Side-chain replacements in a minibinder against a Sphingobacteriales rhodanese

The surface that our binder covers on this rhodanese from Sphingobacteriales combines a hydrophobic patch on helices, a loop with exposed backbone, and a scattering of charged side chains. Every structure and binding effect described here is a computed prediction; none is a measurement.

The target sequence: MERNSEPITFVIIDVRERIEFQTFNIGGQNIPLGILLKDPEELEDLKNKEVIVICQHGLRSETARRFLLMKGFKNVRNLHGGILALRKLNY

The starting binder, 64 residues long: MKAFEGLSKKKQKRAESIAMILAILVSTFVDHVSAGDGENAEDDVAESRRLMAEFTQELREVTQ

Computed backbone of the complex, before any changes:
Amino acid sequence: MERNSEPITFVIIDVRERIEFQTFNIGGQNIPLGILLKDPEELEDLKNKEVIVICQHGLRSETARRFLLMKGFKNVRNLHGGILALRKLNY
Amino acid sequence: MKAFEGLSKKKQKRAESIAMILAILVSTFVDHVSAGDGENAEDDVAESRRLMAEFTQELREVTQ
Repeated sequence: MERNSEPITFVIIDVRERIEFQTFNIGGQNIPLGILLKDPEELEDLKNKEVIVICQHGLRSETARRFLLMKGFKNVRNLHGGILALRKLNY
Repeated sequence: MKAFEGLSKKKQKRAESIAMILAILVSTFVDHVSAGDGENAEDDVAESRRLMAEFTQELREVTQ
């Protein structure tokens, strides 16, 4: 019997400003929310992937999640509590 | 929607896009405030308000 499963792949998009990302981040792509809202077509390749949007507390990334879903992205999730919540768990 | 009928086709598309962006920004902000989380997200709130102002100005410029 052939075992045919695709690996789970996801992409992290950090929608904070560049200075915030440079100070601390958990990887992924940094696309400030204002830029994402103006030019979502650069993300077209991600429409069929699982995308996790993050920001500091989750508000900016919820805006991004709603926007990307409106644009036809198939699976967009927001990191609840943002990077701040993750940092508290790691420290 | 007939809100931008006096504009060129190119400007109409841009204005409609900006209006959609503003609607998402505002509704997400209102949901956040309604959940009682506003004080705990000052960085996010400040940036969200800045973007609202920026896109409002862009809409005004496109529709003059």

The binder's first helix lies against target L37, T63, R66, F67 and M70. Its connecting loop meets target H57, and its second helix runs past target R60 toward L33, G34 and K38. We build each variant on the best design so far, the baseline, and compare it with that design.

1. We begin with T28S+T56Y, and predicted binding is reduced. Binder T28, in the first helix, rests against target E62, T63 and R66 and hydrogen-bonds to R66, while binder T56 has no steady partner. The variant cannot be placed reliably, so its contacts are unknown. Losing the threonine methyl at 28 may loosen the fit, but either replacement could be responsible.

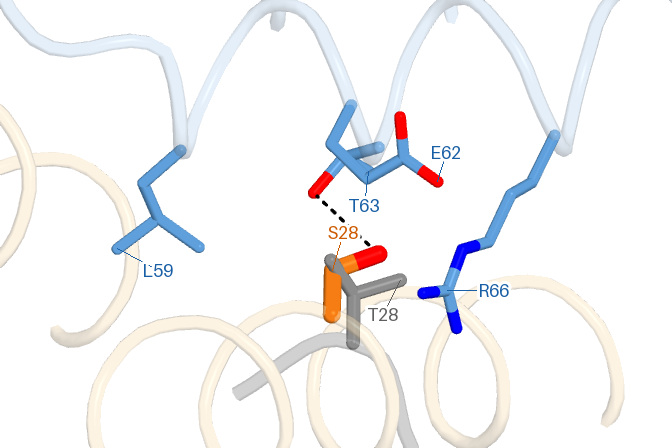
T28S beside target L59, E62, T63 and R66, with the old side chain gray, the new one orange and the target residues blue. These views use one predicted model apiece and draw its polar contacts as dashes; some don't hold up in repeat predictions, and the text doesn't count them.

2. T28I, on its own, is predicted to weaken binding. Isoleucine keeps threonine's branching but is larger and lacks the hydroxyl that can bond to target R66. No dependable complex emerges, so we can only infer that size or polarity matters here.

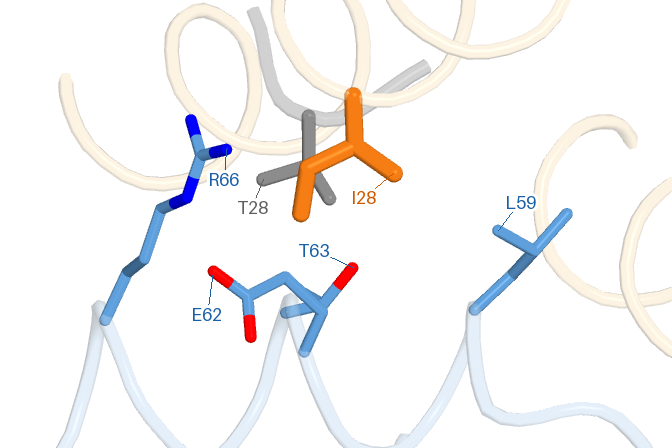
T28I with target L59, E62, T63 and R66.

3. For A41I, the predicted effect is negative. This alanine in the binder's loop sits against target H57. There may be too little room for a branched side chain, although the isoleucine's position is uncertain.

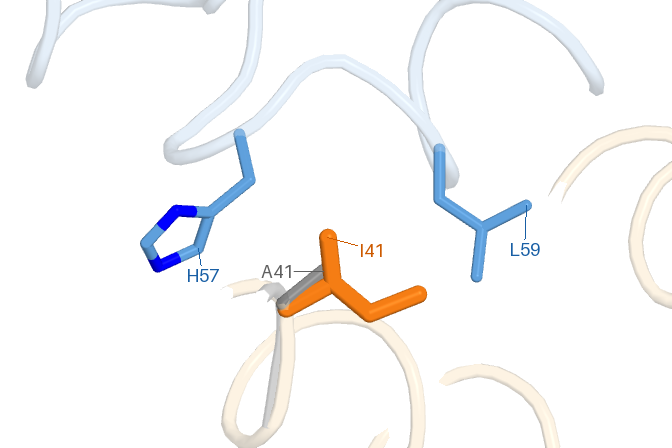
A41I beside target H57 and L59.

4. E47Y+S48Y leaves predicted binding essentially unchanged. In the second helix, binder E47 lies near the like-charged target E17. Y47 instead hydrogen-bonds to target E17 and the G34 backbone. Binder S48 only grazes the target, whereas Y48 bonds to target T63 and the L59 backbone. Losses along the first helix, including the bond from binder T28 to target R66, may offset these gains. We keep the starting design.

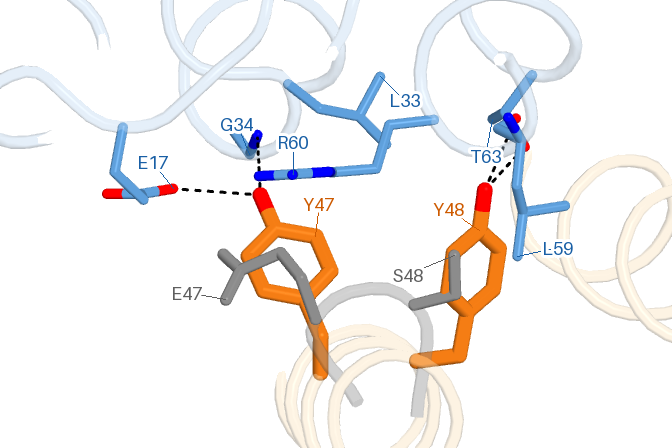
E47Y+S48Y among target E17, L33, G34, L59, R60 and T63.

5. L51Y+F55A is inferior by the score. In the second helix, binder L51 covers target L33 and G34, and binder F55 covers target L37 and K38. The new arrangement is unresolved, but tyrosine may crowd the first site while alanine leaves the second bare.

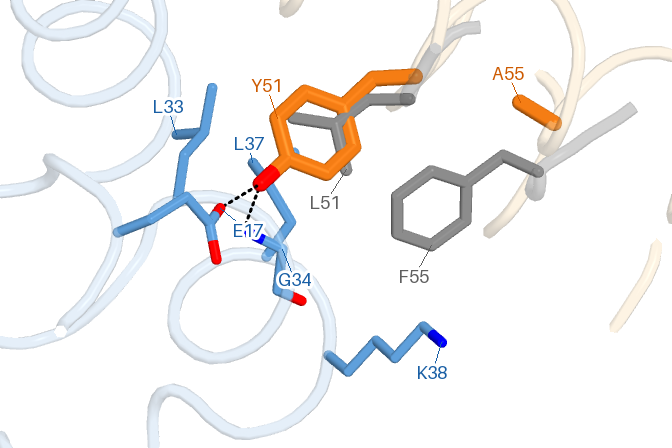
L51Y+F55A with target E17, L33, G34, L37 and K38.

6. With D44W+S48W, predicted binding is greatly reduced. Binder D44 hydrogen-bonds to the backbone of target H57, G58 and L59 and forms a salt bridge with R60. Tryptophan cannot reproduce that carboxylate chemistry, and another large ring one turn along may add crowding. The model finds no convincing fit.

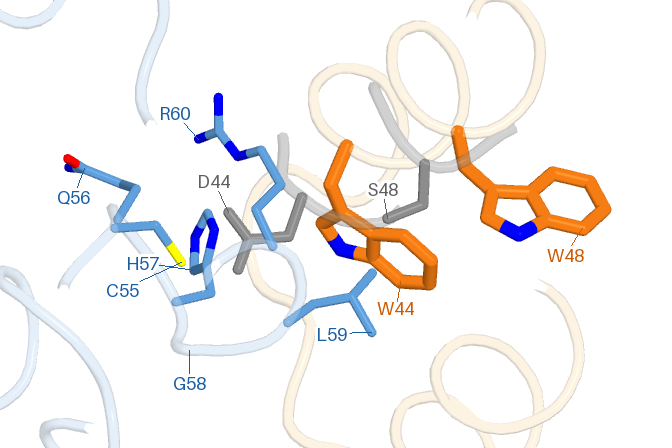
D44W+S48W against target C55, Q56, H57, G58, L59 and R60.

7. I21W+I24A has a strongly negative predicted effect. These first-helix isoleucines cover the hydrophobic patch, I21 at target L37 and F67, and I24 at target T63, R66 and F67. Enlarging one and shrinking the other plausibly spoils the match in shape, though we have no trustworthy structure to check.

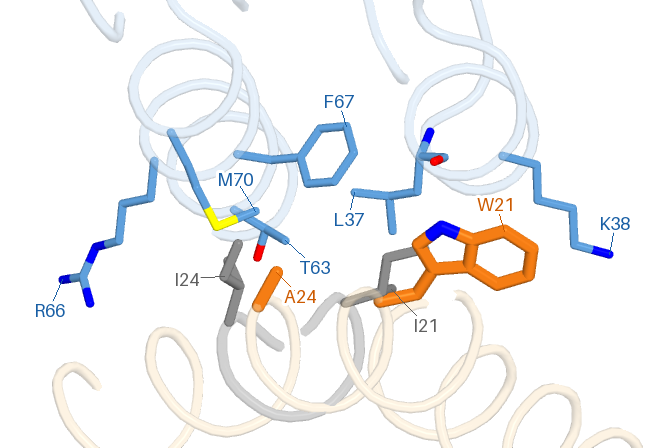
I21W+I24A with target L37, K38, T63, R66, F67 and M70.

8. D43N+R50N is predicted to weaken binding. Both second-helix residues are peripheral: binder D43 skims target Q56, H57 and R60, and binder R50 skims target E17. The variant's placement is uncertain, and such light contacts do not explain the loss.

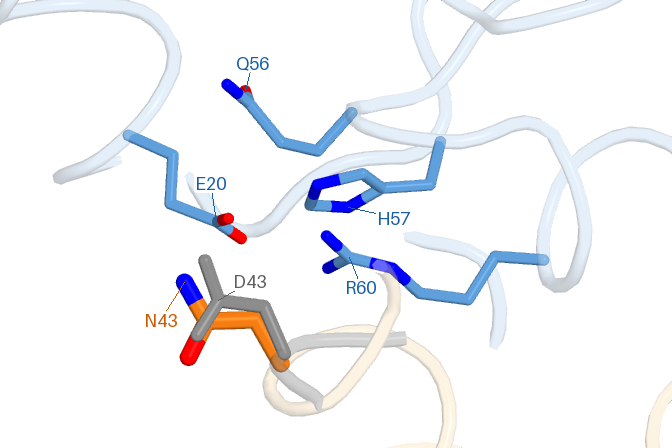
D43N near target E20, Q56, H57 and R60.

9. L25P+S27D is far inferior by the score. Binder L25 leans on target L37 and T63, while binder S27 just reaches target R66. Aspartate might suit that arginine, but proline removes the leucine side chain and probably distorts the first helix. The variant does not dock convincingly.

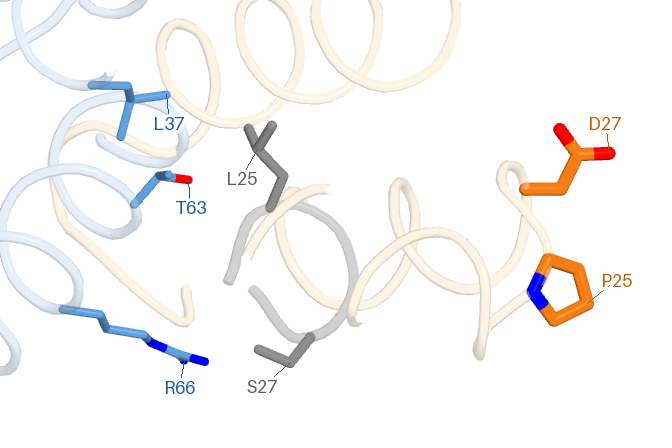
L25P+S27D laid onto the baseline's pose, with target L37, T63 and R66.

10. E58Y alone sharply reduces predicted binding. Binder E58, late in the second helix, forms a salt bridge with target K38, which neutral tyrosine cannot do. Lost charge pairing is a reasonable explanation, although the new contacts cannot be established.

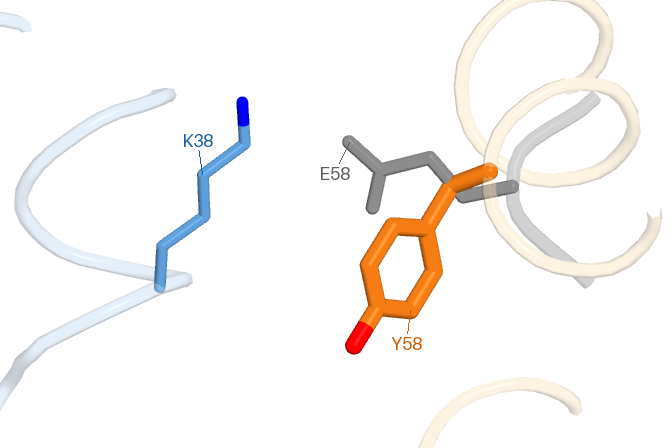
E58Y laid onto the baseline's pose, beside target K38.

11. For M20R+E47R, the predicted effect is strongly negative. Binder M20 lies on target F67 and M70, a poor setting for a charge. Arginine at binder position 47 might pair with target E17, but would also approach the positive R60. The complex is poorly defined, and we cannot separate these possible costs.

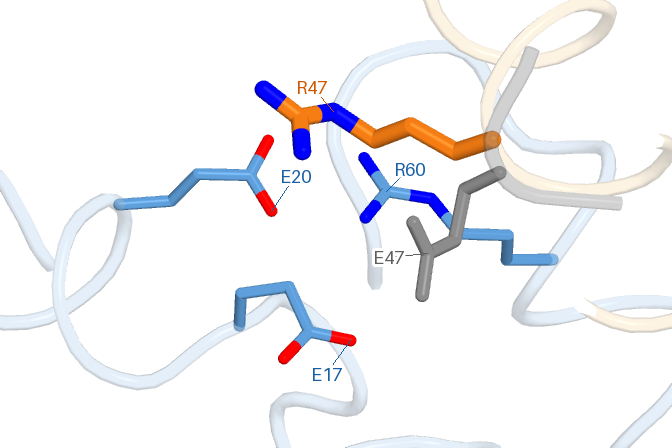
E47R with target E17, E20 and R60.

12. With H32F+N40K, predicted binding is greatly improved, and this variant becomes the baseline. Binder F32, in the first helix, meets target L59 as histidine does, and binder K40 keeps the loop's backbone hydrogen bond to target H57. Binder S48 now settles against L59 too. Phenylalanine may be a better nonpolar partner for leucine, but the lysine could also contribute.

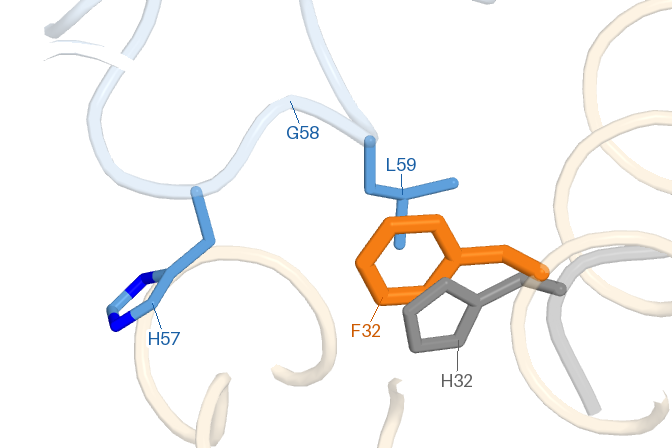
H32F beside target H57, G58 and L59.

13. F29G+D43E is inferior to that baseline by the score. Binder position 29 stays marginal to target L59, and E43 eases the close approach of binder D43 to the like-charged target E20. Hydrogen bonds appear elsewhere, but binder L25 loses target L37, and binder S48 loses its hold on L59. Glycine may also destabilize the first helix.

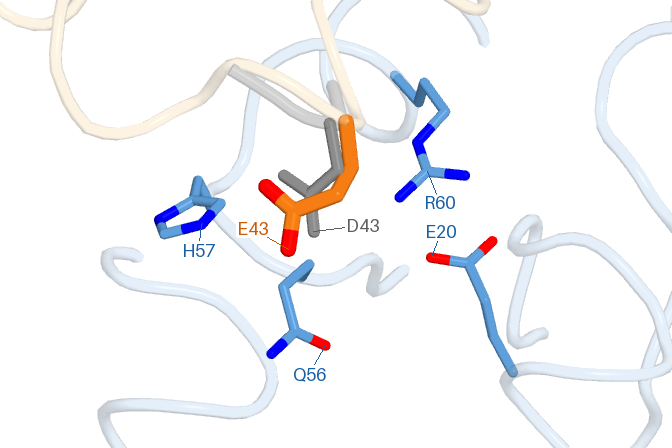
D43E near target E20, Q56, H57 and R60.

14. L25N+E47Y is predicted to weaken binding greatly. Binder Y47 again bonds to target E17 and the G34 backbone. However, binder N25 gives up leucine's contact with target L37 and scarcely reaches T63, while binder D44 loses much of its bonding to the target backbone. Since Y47 is tolerated in variant 4, suspicion falls on the polar asparagine, though it is not tested alone.

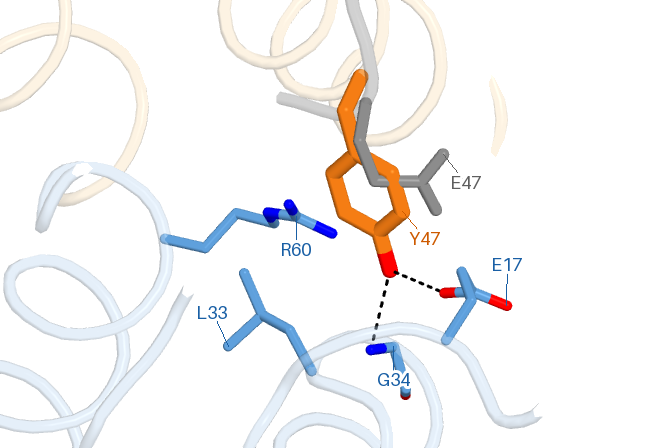
E47Y with target E17, L33, G34 and R60.

15. T28N+D44V has a large negative predicted effect. Valine at binder position 44 has no carboxylate for the target's loop backbone or R60, and asparagine at 28 changes the shape presented to target E62, T63 and R66. No reliable placement results, and either replacement could be costly.

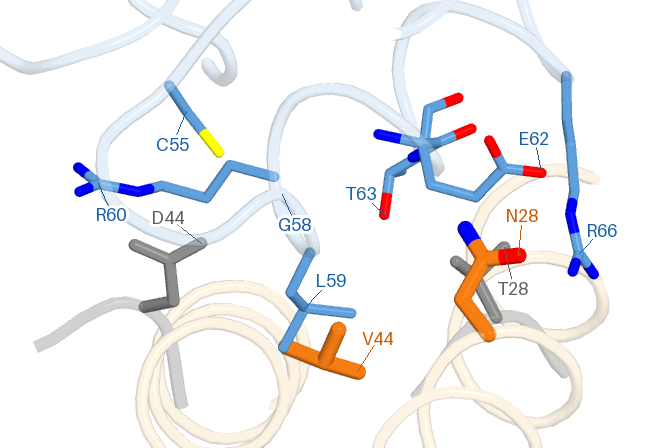
T28N+D44V laid onto the baseline's pose, with target C55, G58, L59, R60, E62, T63 and R66.

16. D37K+E42P is predicted to strengthen binding, so both replacements join the baseline. Binder position 37, in the loop, has no steady target contact before or after, and P42 adds only a glancing touch on target H57. Elsewhere, binder I24 gains target M70, and the bridge from binder E58 to target K38, seen at the start, reappears. Proline may steady the beginning of the second helix, or the shift toward positive charge may help.

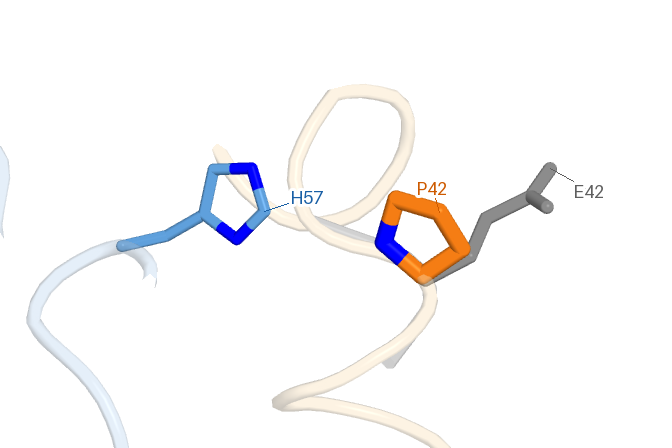
E42P beside target H57.

17. With F29W, predicted binding is reduced. Either ring at this first-helix position only brushes target L59, and binder S48 loses its contact with that leucine. The same contact disappears in variant 13, so phenylalanine may support the local arrangement better than a larger or much smaller residue.

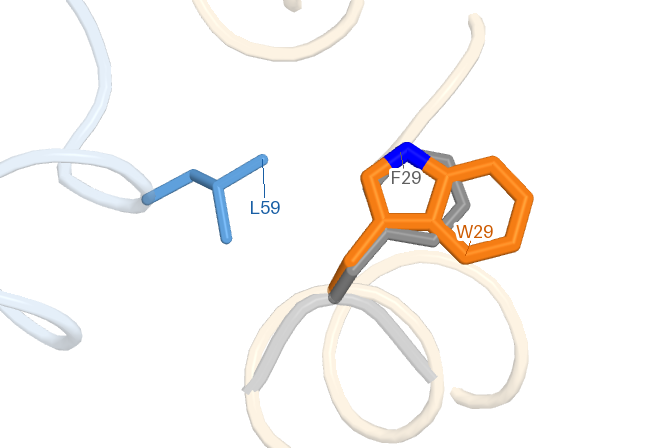
F29W beside target L59.

18. K40R+D44E is inferior by the score. Binder R40 preserves the backbone bond to target H57. Binder E44 keeps the salt bridge with target R60, but its backbone partners shift, gaining Q56 and losing G58 and R60. The bridge from binder E58 to target K38 also goes. Aspartate's shorter reach seems to suit this site, though the arginine may share responsibility.

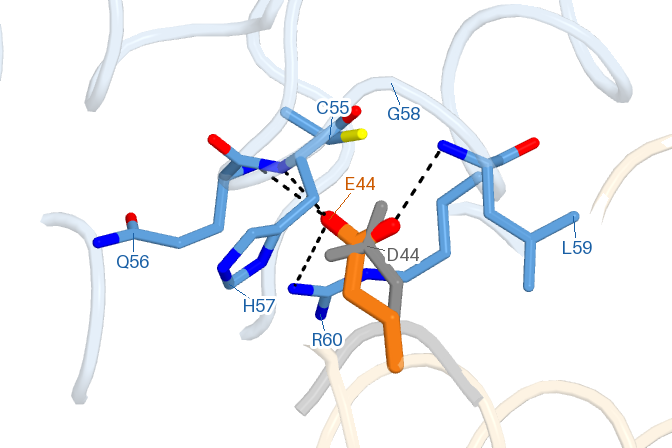
D44E against target C55, Q56, H57, G58, L59 and R60.

19. For R49L, the predicted effect is positive, and we carry it forward. Neither side chain at this second-helix position makes steady contact with the target, so the contacts offer no explanation. Leucine might improve packing within the binder itself.

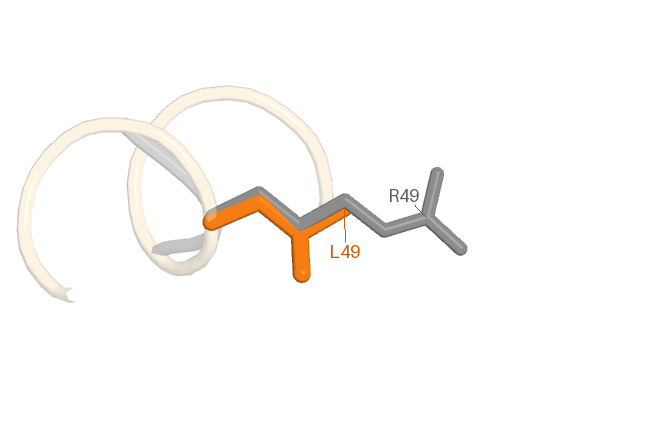
R49L, with no target residue close enough to be drawn.

The best design overall therefore carries H32F+D37K+N40K+E42P+R49L. It is far superior to the start by the score, and its interface is modelled with confidence.

Its sequence: MKAFEGLSKKKQKRAESIAMILAILVSTFVDFVSAGKGEKAPDDVAESLRLMAEFTQELREVTQ

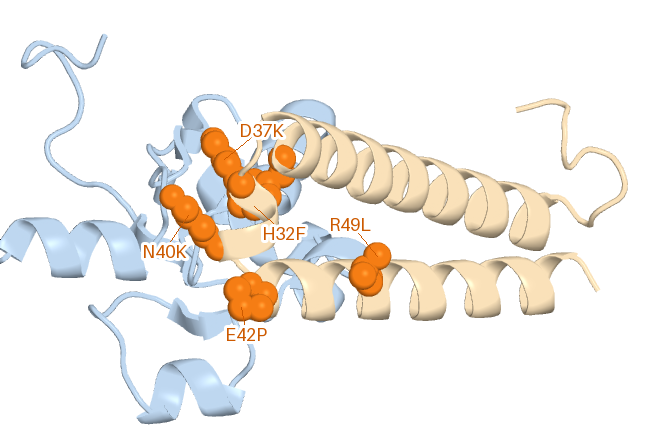
The whole final complex, with the target pale blue, the binder pale orange and the side chains that differ from the start as orange spheres.

So what does this target want from a binder? At its loop, the predictions favor an aspartate at binder position 44, bonding to the backbone from target H57 to R60 and pairing with the R60 side chain. Nearby, they favor a small alanine at binder position 41 and phenylalanines at 29 and 32, the latter tested only together with K40.

Along the target's helices, they favor hydrophobic coverage from binder M20, I21, I24, L25, L51 and F55, with a compact threonine at 28. Acidic residues meet the basic edges: binder D31 pairs with target R66, and binder E54 and E58 with target K38, although only E58 is probed directly. Positions with little or no contact count as well, since binder L49 and the pair K37 and P42 improve predicted binding.

The predictions argue against replacing binder D44 or E58, adding bulk at 28, 29 or 41, putting polar or undersized residues on the hydrophobic patch, and placing proline or glycine within the first helix. Extra hydrogen bonds bring no predicted gain in the variants here that give up existing packing along the way.